# Designing a minibinder for a SufE family protein

The target is a SufE family protein from Candidatus Karelsulcia muelleri.

Target sequence: MNSHSLIHREKQILHIFSTLKSKKNISKYLIYVGKKINYSPFFLNKNNLLSGCQTKIWLFFFYKKKYLFILSYSDSIIIRALTFFLTKIYSNNLPLNIINYSSVLLKNKILKSFFSNQKNNALQIIINRIRYQAVKSLI

Starting binder sequence: MTKEEKVLKFIKDNGLEDLLPAVYRAFKEHPGNDGVLEAMIIILRRLAKDGKAKEQKELVKFVLVN

Modelled complex:
Amino acid sequence: MNSHSLIHREKQILHIFSTLKSKKNISKYLIYVGKKINYSPFFLNKNNLLSGCQTKIWLFFFYKKKYLFILSYSDSIIIRALTFFLTKIYSNNLPLNIINYSSVLLKNKILKSFFSNQKNNALQIIINRIRYQAVKSLI
Amino acid sequence: MTKEEKVLKFIKDNGLEDLLPAVYRAFKEHPGNDGVLEAMIIILRRLAKDGKAKEQKELVKFVLVN
Repeated sequence: MNSHSLIHREKQILHIFSTLKSKKNISKYLIYVGKKINYSPFFLNKNNLLSGCQTKIWLFFFYKKKYLFILSYSDSIIIRALTFFLTKIYSNNLPLNIINYSSVLLKNKILKSFFSNQKNNALQIIINRIRYQAVKSLI
Repeated sequence: MTKEEKVLKFIKDNGLEDLLPAVYRAFKEHPGNDGVLEAMIIILRRLAKDGKAKEQKELVKFVLVN
């Protein structure tokens, strides 16, 4: 049930990108989305900062009952938007559903051609950090 | 023990040796902690399929806490 929710959310996001038709429009859209994302400085601290990225990316994890929730921020507007879309796919889900899910966003050939190696690396690090958090929560 | 060695020991102790080809592939394709994470997910998916929730917790504790 919740793993269907992740695939549905990702399909909705991929559909949005498919309607944009060009790299230029995708970039404009990502900038538009990233500029609207506001976060409290409360969670923008060292403990939430991802390692291994040239761009500063923060992920904050919390649980309500058994569901894992994810908040994100980045000092790069485009990375901020991409990270936000990843959180929309994964957040508010059972950890086991997150672990069993294989995102197609990174495998989509059209989107991969639009993203730099830096952006693709950042997305992989974010996905792995989310997957790590879900695995750790099974204790 | 390294985390990789802990993963391999868990496999042996729990009769999951049929997963070894995939686990070794994960280690080869993903250096360090990423490969450990991939290997753990392979095992966790099998344990979830088999309804072995206790063993899922044991794996996570053994590899990530110890």

All structures and binding changes here are computed predictions, not laboratory measurements.

## Around the target's Asn128, Arg131 and Tyr132

Trial 1. The binder's Glu38, in helix 3, forms a salt bridge with the target's Arg131. What does E38D do?

Prediction: The variant is predicted to bind much more weakly than the starting design, and cannot be placed reliably on the target. Aspartate keeps the charge but is one carbon shorter, so reach probably matters.

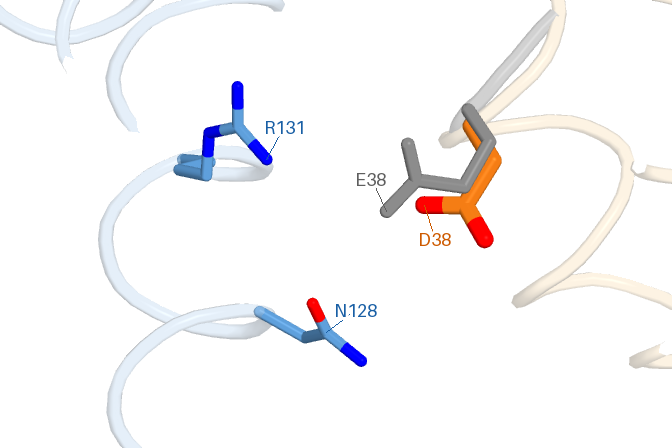
E38D beside the target's Asn128 and Arg131, with the old side chain gray, the new one orange and target residues blue. These views use one predicted model apiece and draw its polar contacts as dashes; the text follows the consensus of the predictions, so the two can differ.

Trial 2. The binder's Asn33, also in helix 3, has no consistent contact with the target. How does N33E fare?

Prediction: Predicted binding is greatly improved, and this becomes the current lead. Glu33 makes no consistent contact either, so the interface offers no direct explanation. Glutamate favors helices more than asparagine does and may steady this one.

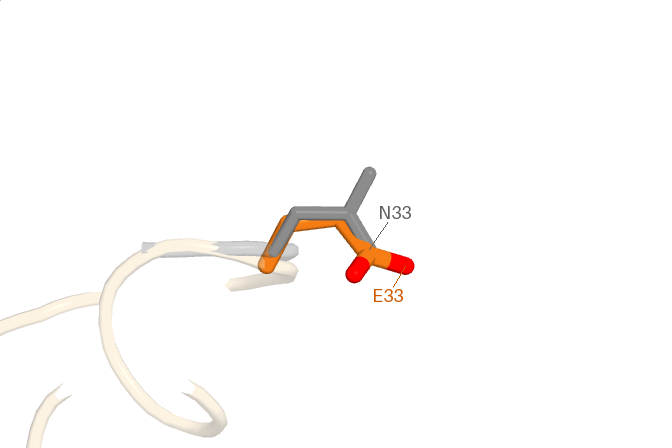
N33E, with no target residue near enough to draw.

Trial 3. In helix 4, the binder's Leu64 rests against the target's Tyr132. What follows from L64E?

Prediction: The replacement is predicted to be severely damaging. No dependable pose emerges, perhaps because a charged carboxylate is a poor substitute for leucine against an aromatic ring.

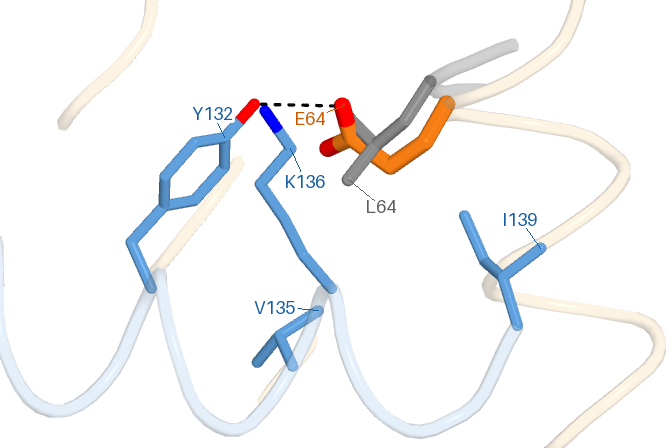
L64E with the target's Tyr132, Val135, Lys136 and Ile139.

Trial 4. The binder's Asp34, in helix 3, only grazes the target's Asn128. What is the effect of D34G?

Prediction: It is expected to reduce affinity sharply. Gly34 still grazes Asn128, but the binder's Arg45 loses its hydrogen bond to the target's Ile99 backbone and its packing against Asn100. Flexible glycine may unsettle the helix they share.

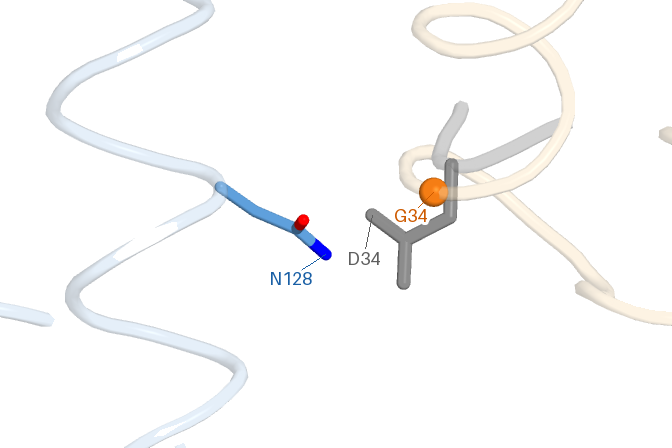
D34G next to the target's Asn128.

Trial 5. The binder's Ile43, in helix 3, makes no lasting contact with the target. What happens with I43V?

Prediction: This design is predicted to bind more tightly and takes over as the current lead, keeping N33E. Val43 also lacks lasting target contacts, so any benefit is presumably indirect, perhaps through the binder's own packing.

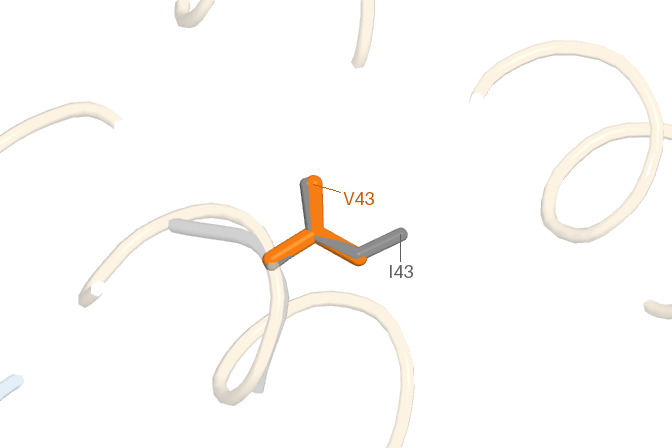
I43V, with no target residue within drawing range.

## Helix 4 and the target's C-terminus

Trial 6. The binder's Lys61 lies against Ile139, the target's last residue. What does K61D bring?

Prediction: Predicted binding is greatly reduced, and the binder's position becomes uncertain. Lysine probably meets Ile139 with the hydrocarbon part of its side chain, most of which aspartate lacks.

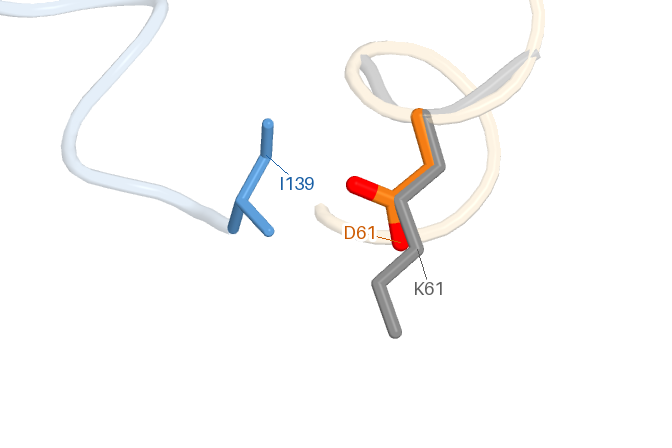
K61D overlaid on the earlier design's pose, beside the target's Ile139.

Trial 7. How does K61G, which removes the side chain lying against the target's Ile139, compare with the current lead?

Prediction: It is predicted to bind far more weakly. Gly61 hardly reaches Ile139, again suggesting a need for length. Both glycine and aspartate are also poorer helix formers than lysine.

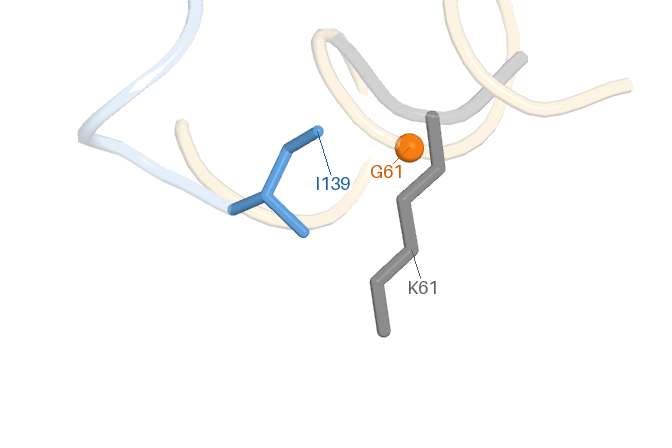
K61G near the target's Ile139.

Trial 8. The binder's Val60 nestles against the target's Val135, Leu138 and Ile139. What comes of V60P?

Prediction: A large loss of affinity is expected, with no trustworthy placement of the binder. Proline cannot donate a backbone hydrogen bond and probably distorts helix 4 where it meets this hydrophobic patch.

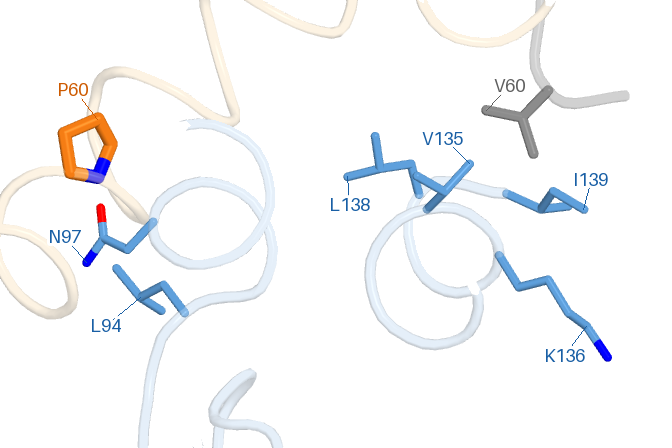
V60P laid onto the earlier design's pose, with target residues including Val135, Leu138 and Ile139.

## Along helix 3

Trial 9. The binder's Ala48 packs against the target's Leu96. How does A48N affect the design?

Prediction: The replacement is predicted to be advantageous and joins N33E/I43V in the current lead. Asn48 only brushes the target's Leu96 and Asn100. A polar amide may suit this edge of the interface, though such light contacts do not explain the gain.

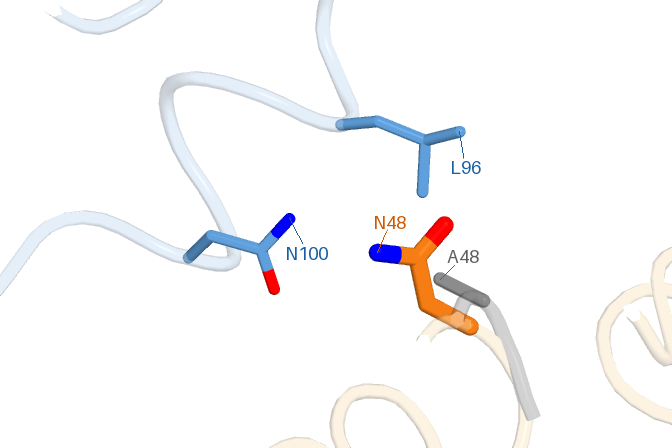
A48N with the target's Leu96 and Asn100.

Trial 10. In the current lead, the binder's Asp34 now hydrogen-bonds to the target's Asn128. What does D34L do?

Prediction: Predicted binding is strongly reduced. Leu34 packs against Asn128, and the binder's Leu37 gains contact with the target's Val135. That packing apparently cannot make up for a hydrogen bond that leucine's side chain is unable to form.

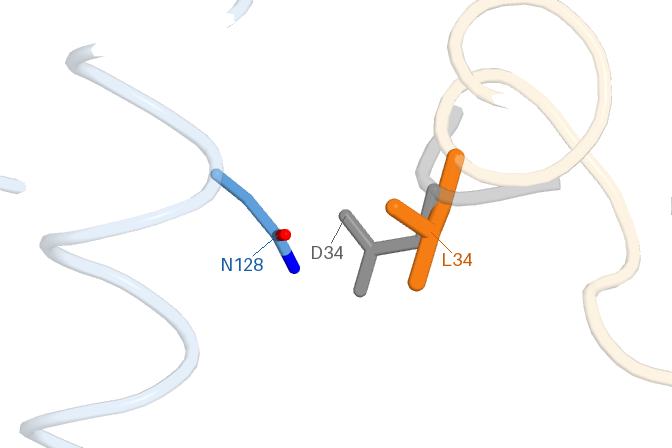
D34L beside the target's Asn128.

Trial 11. The binder's Glu38 pairs with the target's Arg131 in a salt bridge. How does E38M fare?

Prediction: This variant is predicted to bind much more weakly. Met38 scarcely meets Arg131, and the binder's Ile41 loses its packing against the target's Val135. Together with E38D, this suggests that the position needs both negative charge and length.

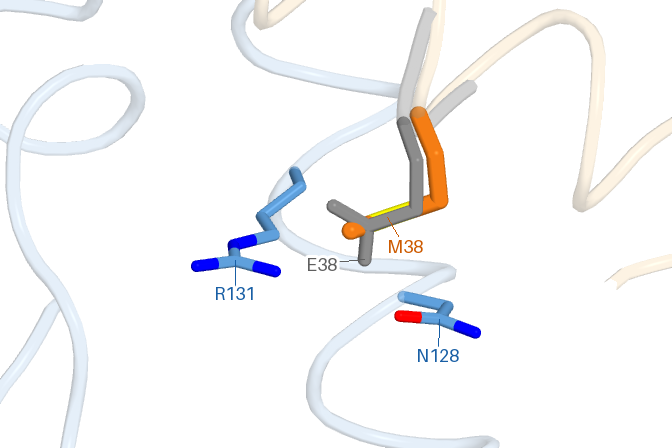
E38M with the target's Asn128 and Arg131.

## The hydrophobic patch and its borders

Trial 12. What happens when K61E reverses the charge of the binder's Lys61, which leans on the target's Ile139?

Prediction: Predicted binding is essentially unchanged, and the current lead keeps lysine. Glu61 still packs against Ile139. Since aspartate has the same charge as glutamate yet fares far worse, length and helix preference seem to matter more here than charge.

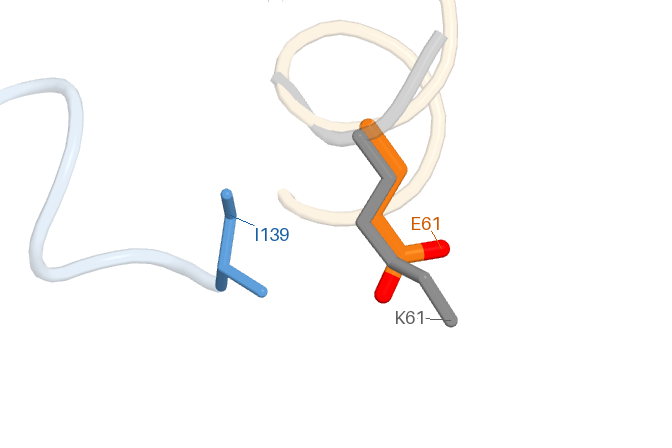
K61E beside the target's Ile139.

Trial 13. The binder's Arg45 hydrogen-bonds to the target's Ser102 and to the backbone of Ile99 and Tyr101. It also packs against Asn100 and sits near the like-charged Arg131. What is the result of R45L?

Prediction: The replacement is predicted to be highly damaging, leaving no reliable pose. Leucine removes any repulsion from Arg131, but its side chain cannot donate the hydrogen bonds that probably anchor the binder here.

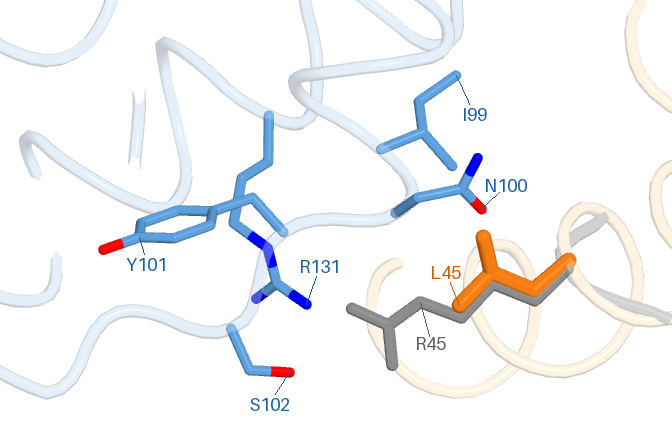
R45L overlaid on the earlier design's pose, with the target's Ile99, Asn100, Tyr101, Ser102 and Arg131.

Trial 14. L64V shortens the binder side chain that rests on the target's Tyr132. What follows?

Prediction: It is expected to reduce affinity greatly. Val64 still packs against Tyr132, and the binder's Met40 gains contact with the target's Val135, so the contacts alone do not explain the drop. Considering L64E too, leucine's shape and helix preference may be needed along with its hydrophobicity.

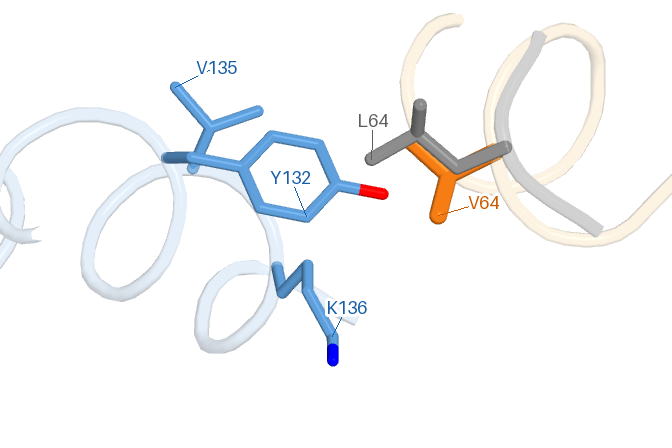
L64V with the target's Tyr132, Val135 and Lys136.

Trial 15. The binder's Leu44, in helix 3, fits against the target's Ile99, Val135 and Leu138. What does L44K do?

Prediction: Binding is predicted to be far weaker, and no convincing pose is found. Burying a positive charge among three nonpolar side chains is probably costly.

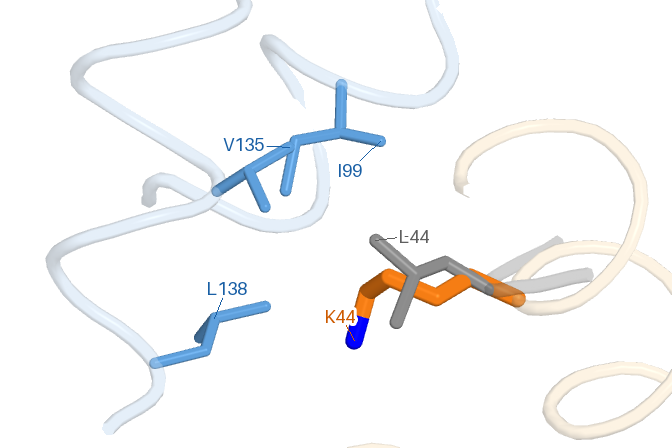
L44K with the target's Ile99, Val135 and Leu138.

Trial 16. The binder's Lys57, in helix 4, lightly brushes the target's Leu138 and Ile139. How does K57Y compare?

Prediction: Predicted binding is reduced by a wide margin. Tyr57 packs against Ile139, but the binder's Lys61 loses its own contact there, and Asp34 loses its hydrogen bond to the target's Asn128. The bulky ring may displace its neighbor and shift the whole binder.

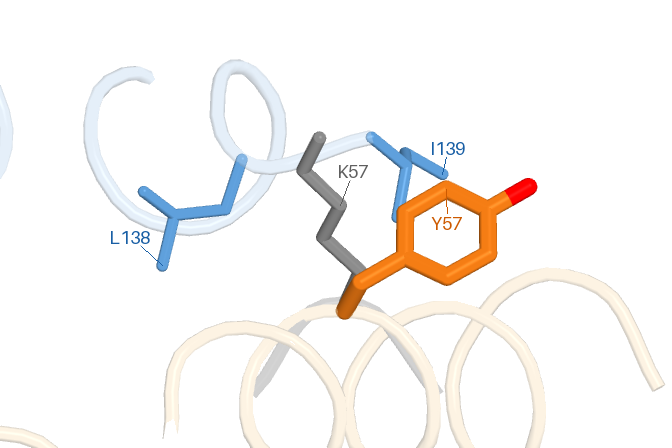
K57Y beside the target's Leu138 and Ile139.

## The polar contacts of helix 3

Trial 17. The binder's Arg45 hydrogen-bonds to the target's Ile99, Tyr101 and Ser102 and packs against Asn100. What is the effect of R45K, which keeps the positive charge?

Prediction: The variant is predicted to bind more weakly, though the loss is smaller than with leucine. Lys45 keeps the Asn100 packing but none of the hydrogen bonds. Arginine's broad guanidinium group can probably engage several acceptors in a way that lysine's single amine cannot.

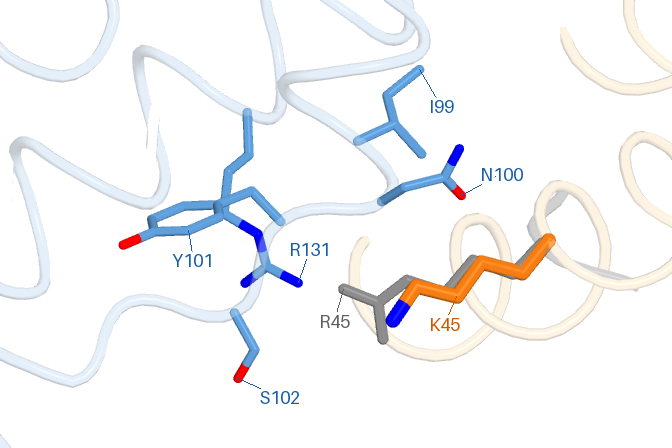
R45K with the target's Ile99, Asn100, Tyr101, Ser102 and Arg131.

Trial 18. What does D34Q do, putting a longer, neutral amide where the binder's Asp34 hydrogen-bonds to the target's Asn128?

Prediction: It is expected to reduce affinity, though less severely than glycine or leucine. Gln34 packs against Asn128 without the hydrogen bond, while the binder's Leu37 gains contact with the target's Val135. Polarity seems to help, but aspartate's short carboxylate apparently fits best.

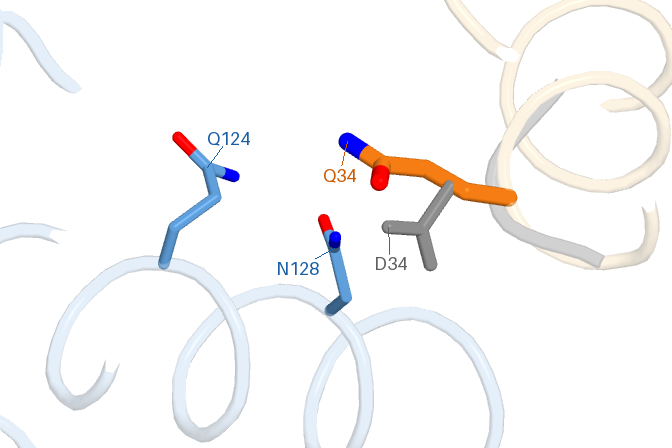
D34Q with the target's Gln124 and Asn128.

## The final design

The best design overall carries N33E/I43V/A48N. It is predicted to bind much more tightly than the starting design, and its interface is modelled with confidence.

Final binder sequence: MTKEEKVLKFIKDNGLEDLLPAVYRAFKEHPGEDGVLEAMIIVLRRLNKDGKAKEQKELVKFVLVN

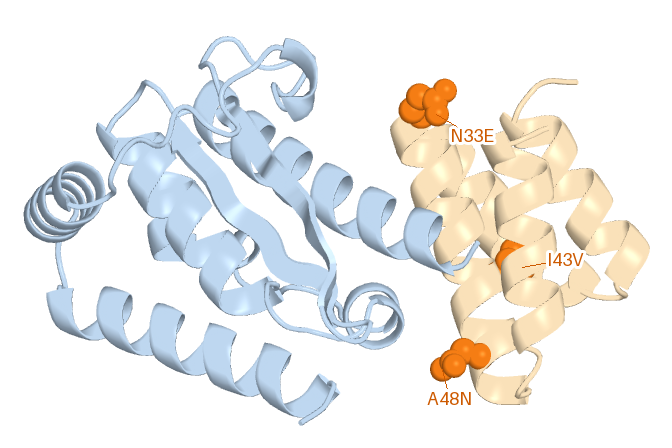
The final complex, with the target pale blue, the binder pale orange and side chains that differ from the start as orange spheres.

## What this target wants

The predictions favor a hydrophobic core from the binder's helices 3 and 4. Leu44 and Val60 cover the target's patch of Ile99, Val135, Leu138 and Ile139, while Leu64 meets Tyr132. The binder's Leu37 and Ile41 extend the packing toward the target's Arg131, although neither was varied. At binder position 61, a fairly long side chain, lysine or glutamate, suits the contact with Ile139.

Around this core, the predictions favor specific polar partners: the binder's Asp34 for the target's Asn128, Glu38 for Arg131, and Arg45 for the stretch from Ile99 to Ser102. Even chemically similar replacements reduce predicted binding at these positions. The modelled gains come from residues with little or no target contact, namely the binder's Glu33, Val43 and Asn48.

The predictions argue against charge at binder positions 44 and 64, valine at 64, proline at 60, glycine at 34 or 61, aspartate at 61, and a bulky ring at 57.